# Editing a nanobody against a Flavobacteriales DUF4286 family protein

The starting design was a 126-residue nanobody (VHH) that sat across a helical face and a neighbouring strand of its target, a DUF4286 family protein from Flavobacteriales. All structures and effects on binding here are computed predictions, and none was measured. Residues are numbered sequentially along each chain, without an antibody numbering scheme.

Target sequence: MAILSITFHTEEHKINDWNSFLEEELLEIIKNFSRKYIISEVESEMLSEGKNTNVLLFFDNQSDRIYFLENELPHISNKIFDKFSESVLIFNTFLNKIESNI

Starting nanobody: QVQLVESGGGPVEAGGSLRLSCAASGRTEYIMQMAWFRQAPGKEREFLSVLFWYAGRRSIADSVKGRFTMSRDPAKITVYLQMNGLKPEDTAVYYCAAIENVFLLHPLPARFYRDWGQGTQVTVSS

In silico complex, binder last:
């Protein structure tokens, strides 16, 4: 099982617009991927400003994760950039499952 | 912790060509963008070209469009800058840079690039 951790960092002045975008557009996009996911608001101890939203996407293998990066994430990135420019940044981390009880 | 190593710089006469290379090593799977910048004496770093690694798209600055071409070798984590029709004003240190983890399909200012090579000098004589 391969995992993609996507963190959307939103600057303070765009948090309200981001929350609307998340509720109205991004959640629907993520639901339509037909993949297991977890969407979370990140609790930040070290940030003085802004908000982080995390999405974990679960893939059967690394090839499916690469396909997502090549073919699906670019469309999401463009939609976010059109609305937020540099006020929302998209951070990716590749994770591979070692163990889980859920 | 990506390491970037540029090569291919040197002296060249006006109208000539050079091909710069940048080889990446370390945790290269996290590279989202690789870019070329240059810095002439007394000037800020100038964006030249970027490759969006996973999307396979490229962008090039208007100032060098038609003369410079960026490409990659996917079998090696290596990007190239083919520079044709070189002019004395192209004299600069050329830098390879990378963004890890940030997925944007638009050119970004130099401050977003965390990984930088040491640079390679290109000197164009008239």
């Amino acid at each position: 099982m391969a995992i993609l951790s996507i963190t959307f960092h939103t600057e303070e002045h765009k948090i309200n617009d981001w929350n609307s975008f998340l509720e109205e557009e991004l959640l629907e996009i993520i639901k339509n991927f037909s993949r297991k996911y977890i969407i979370s608001e990140v609790e930040s101890e070290m940030l003085s400003e802004g908000k982080n939203t995390n999405v974990l996407l679960f893939f059967d293998n690394q090839s499916d994760r690469i396909y997502f990066l090549e073919n699906e994430l670019p469309h999401i990135s463009n939609k976010i950039f059109d609305k937020f420019s540099e006020s929302v940044l998209i951070f990716n981390t590749f994770l591979n499952k070692i163990e889980s009880n859920i | 912790q990506v390491q970037l190593v540029e090569s291919g710089g040197g002296p060249v006469e006006a109208g000539g060509s050079l091909r710069l290379s940048c080889a990446a090593s370390g945790r290269t799977e996290y590279i989202m963008q690789m870019a070329w910048f240059r810095q002439a004496p007394g000037k800020e770093r100038e964006f030249l070209s970027v490759l969006f690694w996973y999307a396979g798209r490229r962008s090039i600055a208007d100032s060098v469009k038609g003369r410079f071409t960026m490409s990659r070798d996917p079998a090696k984590i290596t990007v190239y800058l083919q520079m044709n029709g070189l002019k004395p004003e192209d004299t600069a240190v050329y830098y390879c840079a990378a963004i890890e983890n940030v997925f944007l399909l638009h050119p970004l200012p130099a401050r977003f690039y965390r990984d930088w090579g040491q640079g390679t000098q290109v000197t164009v004589s008239s």

In CDR3, the binder's N101 and F103 made backbone hydrogen bonds with the target's strand at N92 and I90. F103 also nestled against target L69, L73, P74 and S77, with a backbone hydrogen bond to S77. Binder V102, L104, L105 and H106 met target F91, L89, P74 and F81, respectively. Y54 in CDR2 lay on the target's helical I66, L69 and E70, while E29, Y30 and M32 in CDR1 gathered around target F94. All edits were to the binder.

## Round 1: Y54H+P109R+F112L

If Y54H+P109R+F112L were made, binding would probably be compromised. No reliable placement emerged for this variant. Histidine is smaller and more polar than tyrosine and may have covered target I66 and L69 less well. P109 and F112 had no consistent target contact, but changing them could have reshaped CDR3.

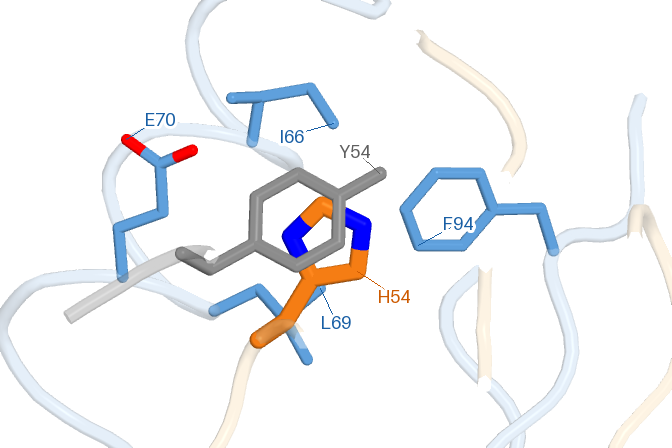
Y54H beside target I66, L69, E70 and F94, with the old side chain gray, the new one orange and the target's residues blue. Throughout, dashed lines are the polar contacts of just the one model drawn; some don't hold up in repeat predictions, and the text doesn't count them.

## Round 2: M32F+Y54N+H106R

Carrying M32F+Y54N+H106R, the binder was predicted to interact more weakly than the starting design. Its position became uncertain. The edits put a rigid ring beside target F94, removed the ring over I66 and L69, and brought a long, charged side chain to F81. Any of these could have been responsible.

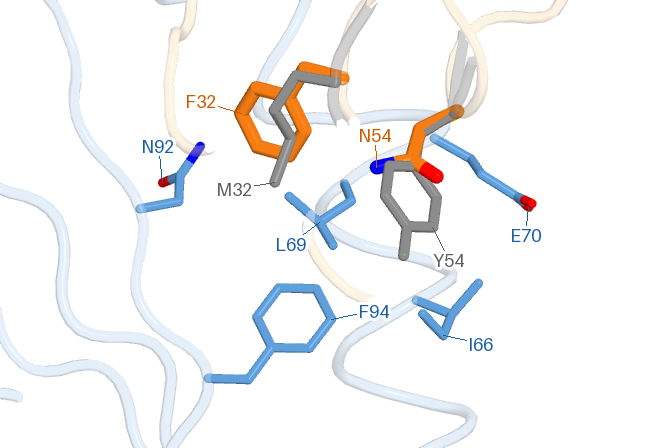
Y54N and M32F, laid onto the earlier pose, with target I66, L69, E70, N92 and F94.

## Round 3: N101G+H106G

Under N101G+H106G, interaction with the target was predicted to be disfavoured. The binder had no well-defined pose. Glycine could in principle keep the backbone bond to target N92, but the side chains resting on N92 and F81 were gone, and a more flexible CDR3 may have held its shape poorly.

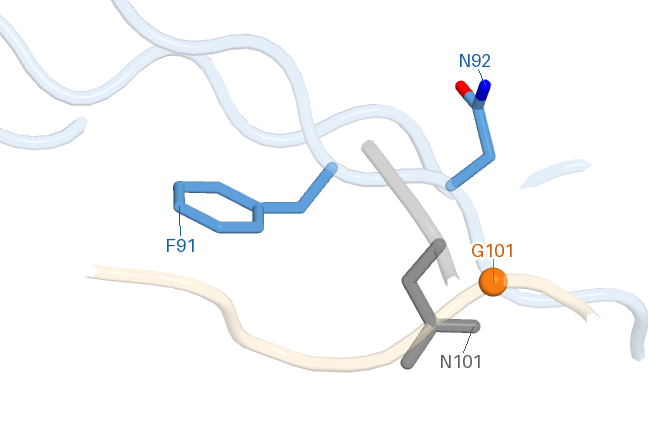
N101G with target F91 and N92.

## Round 4: E29F+L104V

The sequence containing E29F+L104V was predicted to bind more tightly, and it became the best design so far. F29 kept the contact with target F94, plausibly offering that ring a better partner than a charged glutamate. V104 only grazed target S77 and L89, where leucine had rested on L89. That made F29 the likelier source of the gain, though neither edit was tested alone.

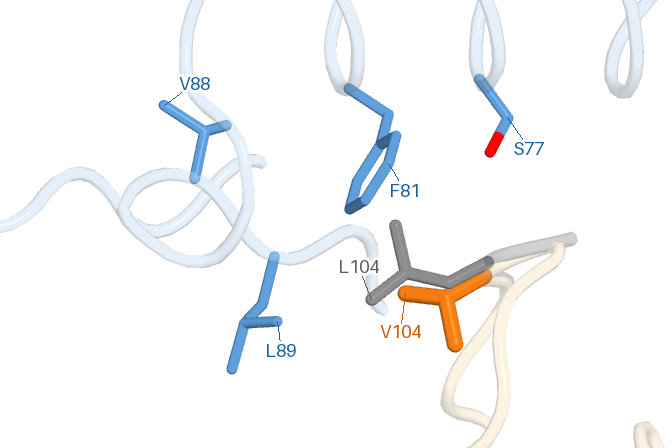
L104V with target S77, F81, V88 and L89.

## Round 5: Y30E+R57F+L105Y

If Y30E+R57F+L105Y were made, binding would probably be severely compromised. The variant could not be placed with confidence. Y30E put an acid where a ring had met target F94, and L105Y put a bulkier, stiffer side chain against P74 and S77. R57 in CDR2 had only brushed target N78. No single cause stood out.

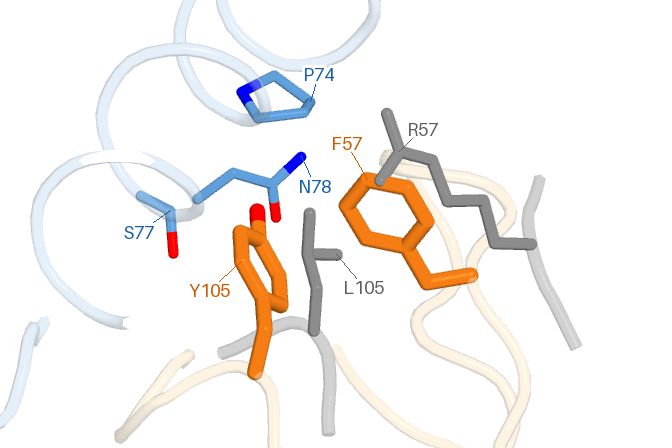
L105Y and R57F with target P74, S77 and N78.

## Round 6: F29Y+Y54R+L105Y

Carrying F29Y+Y54R+L105Y, the binder was expected to interact far more weakly than the best design so far. No dependable pose was found. F29Y merely added a hydroxyl near target F94. Arginine at 54 might have paired with target E70, but it gave up the ring over I66 and L69. L105Y, shared with round 5, was also a suspect.

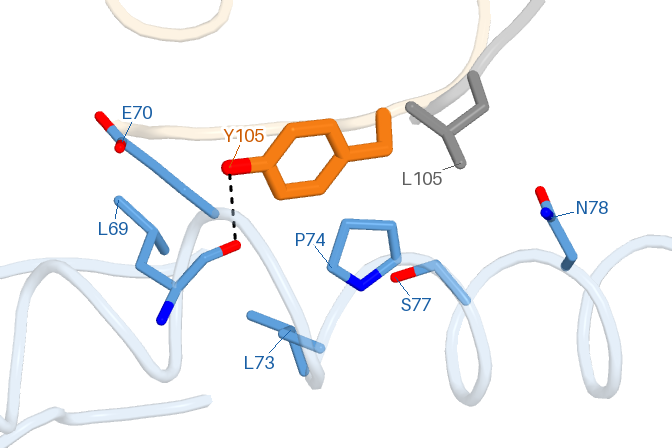
L105Y with target L69, E70, L73, P74, S77 and N78.

## Round 7: N101H+V102L+F103W

Under N101H+V102L+F103W, interaction was predicted to be strongly favoured, and all three edits were carried forward. H101 kept the backbone pairing with target N92 and added a side-chain hydrogen bond to that residue's backbone. The longer L102 reached target L89 as well as F91.

W103 retained phenylalanine's contacts with target L69, L73, P74, S77 and I90, including the backbone bond to I90. It also formed a hydrogen bond to S77, presumably through the indole NH that phenylalanine lacks. Elsewhere, binder Y30 gained contact with T93 and M32 with N92, while Y54 lost I66. The gain probably reflected a fuller fit with extra hydrogen bonding, but could not be assigned to one edit.

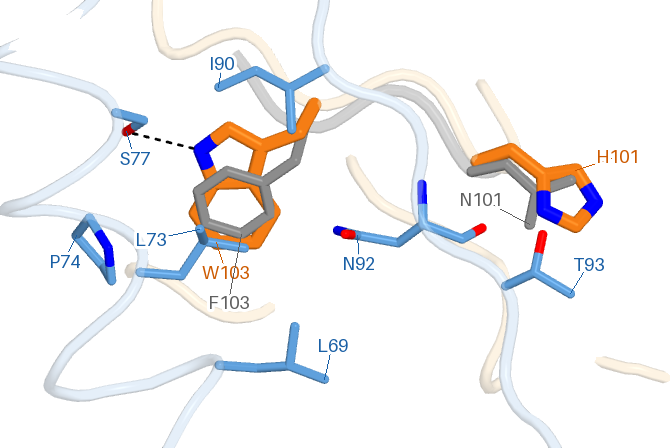
F103W and N101H with target L69, L73, P74, S77, I90, N92 and T93.

## Round 8: Y30G+V104S+L105M

The sequence containing Y30G+V104S+L105M was predicted to bind more tightly and became the best design so far. G30 gave up the contact with target T93, neither valine nor serine at 104 touched the target consistently, and M105 lay on P74 as leucine had. These contacts did not explain the gain. In the new design, binder Y54 reached target I66 again and also met F94.

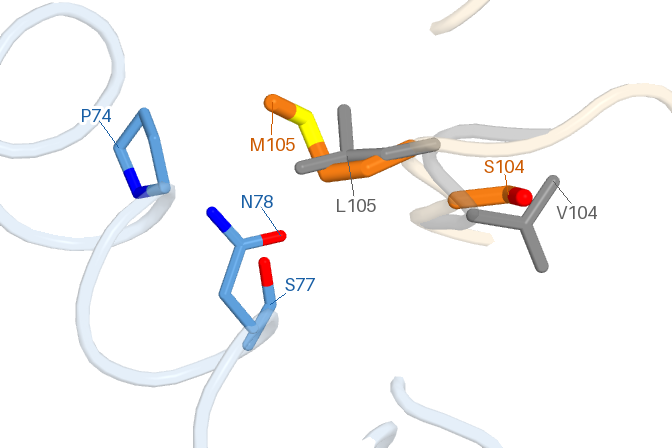
L105M and V104S with target P74, S77 and N78.

## Round 9: Y54N+H106K

If Y54N+H106K were made, binding would probably be badly compromised. The binder's placement was unresolved. Asparagine was probably too small and polar to span target I66, L69, E70 and F94, while lysine replaced the ring against F81 with a flexible, charged chain.

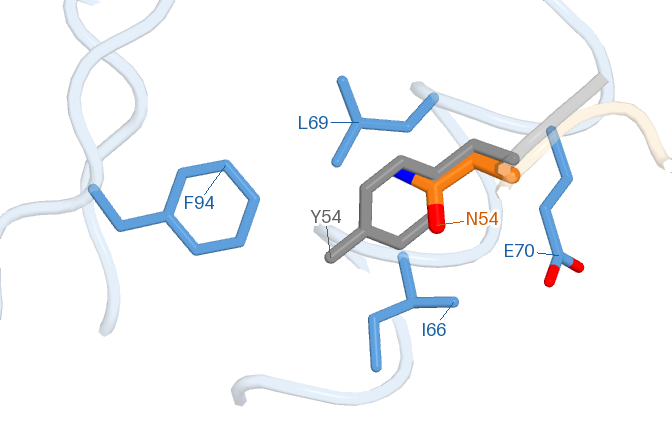
Y54N, laid onto the earlier pose, with target I66, L69, E70 and F94.

## Round 10: Y54D+H101N+H106R

Carrying Y54D+H101N+H106R, the binder was predicted to interact much more weakly than the best design so far. No convincing pose remained. Aspartate brought negative charge to a largely nonpolar patch beside the target's acidic E70, a likely mismatch. The other edits removed the histidine side chains that had bonded to target N92 and leaned on F81.

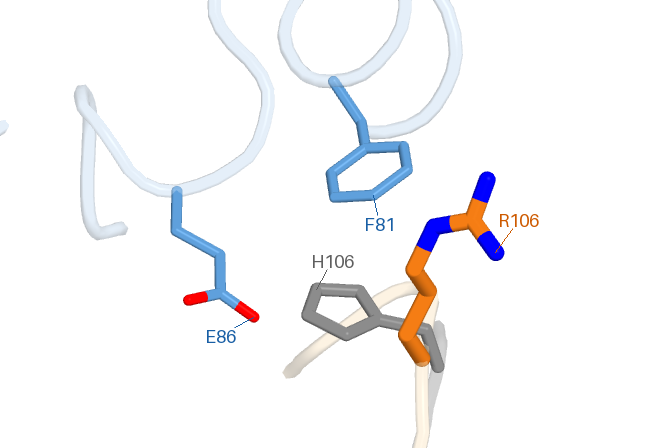
H106R, laid onto the earlier pose, with target F81 and E86.

## Round 11: M32W+P109I

Under M32W+P109I, interaction was expected to be strongly disfavoured. The variant had no reliable position on the target. Flexible M32 had fitted against target N92 and F94, where a rigid tryptophan may have lacked room. P109 made no consistent contact, but losing its backbone constraint could have altered CDR3.

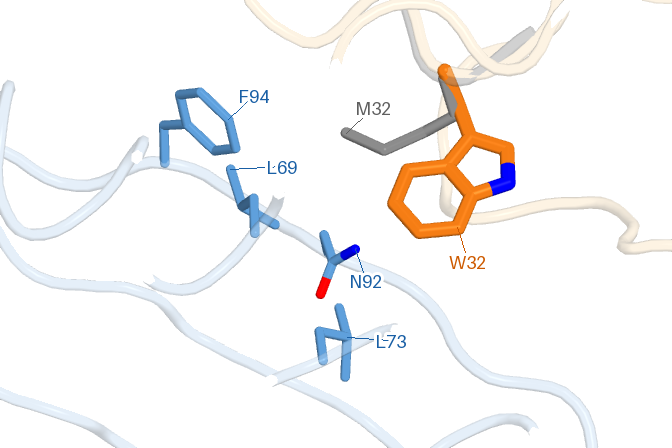
M32W, laid onto the earlier pose, with target L69, L73, N92 and F94.

## Round 12: H101N+W103F+M105F

The sequence containing H101N+W103F+M105F was predicted to bind far more loosely. The backbone bonds to target N92 and I90 survived, as did the packing around binder position 103, but the side-chain hydrogen bonds to N92 and S77 disappeared. F105 touched target N78 as well as P74.

Binder F29 lost target F94, M32 lost N92 and Y54 lost E70. A new salt bridge from binder R111 to target E86 and a contact from F112 to L89 evidently did not compensate. The result suggested that H101, W103 or both mattered, although M105F could have contributed.

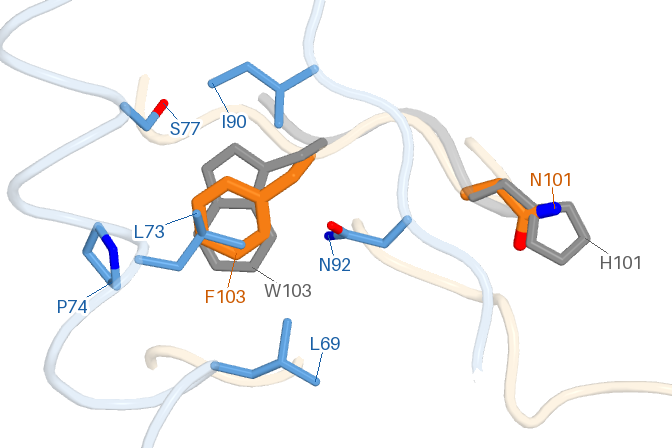
W103F and H101N with target L69, L73, P74, S77, I90 and N92.

## Round 13: F29W+M32W+H106K

If F29W+M32W+H106K were made, binding would probably be greatly compromised. The pose became uncertain. Two tryptophans were introduced around target F94, possibly crowding it, and the ring facing F81 was removed. M32W and H106K had each appeared in an earlier variant with a much poorer prediction.

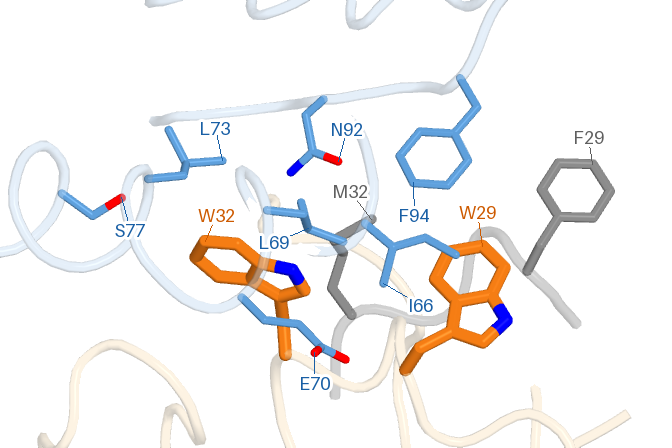
M32W and F29W with target I66, L69, E70, L73, S77, N92 and F94.

## Round 14: Y54N+A55I+E100R

Carrying Y54N+A55I+E100R, the binder was predicted to form a far weaker interaction than the best design so far. It could not be positioned reliably. Besides losing the Y54 ring, CDR2 gained a branched side chain where alanine had just skimmed target E70 and P74. E100R reversed a charge at a CDR3 position without consistent target contact. The shared Y54N hinted at a common cause with rounds 2 and 9.

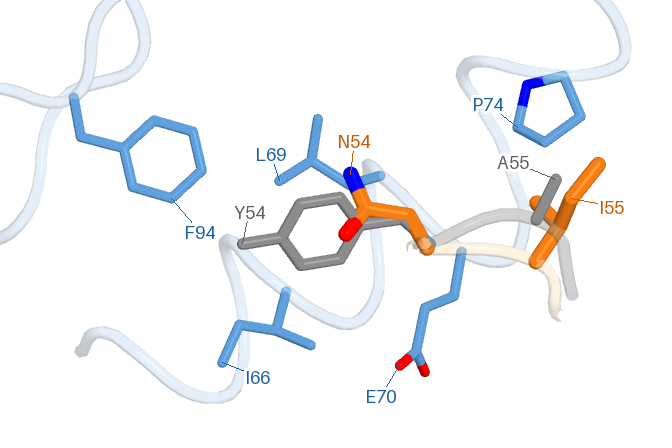
Y54N and A55I, laid onto the earlier pose, with target I66, L69, E70, P74 and F94.

## Round 15: F29W+G56D

Under F29W+G56D, interaction was predicted to be essentially unaffected, and the best design so far was kept. W29 rested on target F94 as phenylalanine had, and position 56 in CDR2 made no consistent contact before or after. Position 29 apparently had room for a larger ring, which pointed to M32W or H106K as the likelier problem in round 13.

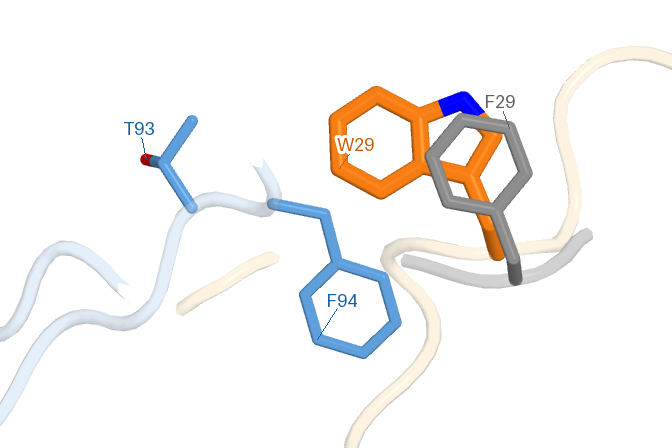
F29W with target T93 and F94.

## Round 16: Y54G+H101N+W103F

The sequence containing Y54G+H101N+W103F was predicted to bind much more loosely. G54 kept only a glancing contact with target E70, leaving I66, L69 and F94. As in round 12, the CDR3 backbone pairing persisted without the side-chain hydrogen bonds to N92 and S77. Binder F29 again lost target F94, and F112 gained L89. Backbone pairing thus seemed insufficient to sustain the stronger predicted interaction.

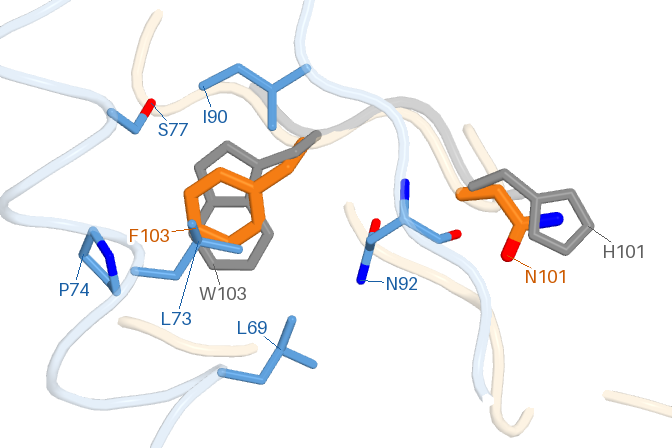
W103F and H101N with target L69, L73, P74, S77, I90 and N92.

## The final design

The best design overall came from round 8 and differed from the start by E29F+Y30G+N101H+V102L+F103W+L104S+L105M. It was predicted to bind far better than the starting nanobody, with a confidently modelled interface.

Final nanobody: QVQLVESGGGPVEAGGSLRLSCAASGRTFGIMQMAWFRQAPGKEREFLSVLFWYAGRRSIADSVKGRFTMSRDPAKITVYLQMNGLKPEDTAVYYCAAIEHLWSMHPLPARFYRDWGQGTQVTVSS

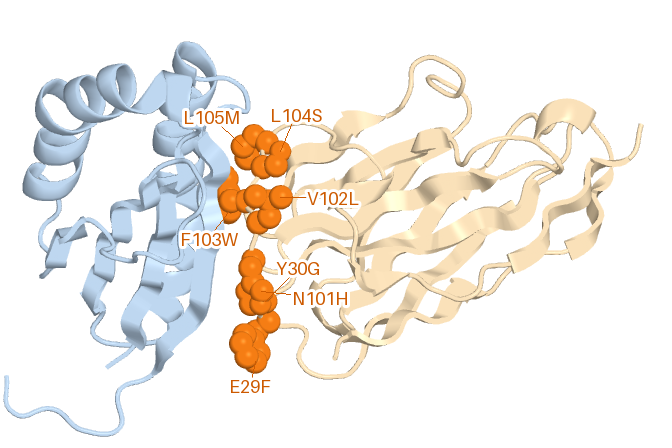
The whole final complex, with the target pale blue, the binder pale orange and the side chains that differ from the start as orange spheres.

## What this target wants from a binder

The predictions favoured a CDR3 whose backbone paired with target I90 and N92 and whose side chains added both packing and hydrogen bonds. The preferred combination was histidine at 101 bonding to the N92 backbone, leucine at 102 covering L89 and F91, and tryptophan at 103 lying against L69, L73, P74 and I90 while bonding to S77.

Around that core, they favoured tyrosine at binder position 54 over target I66, L69, E70 and F94, phenylalanine or tryptophan at 29 against F94, and flexible methionine at 32 beside N92 and F94. Methionine or leucine at 105 suited P74, and histidine at 106 suited F81. Positions 30 and 104 tolerated small residues.

The predictions argued against smaller or charged replacements for Y54, aromatic rings at 32 or 105, glycine or long basic residues at 106, and reverting 101 and 103 together. Every edit was tested alongside others, so these preferences remain inferences from combinations.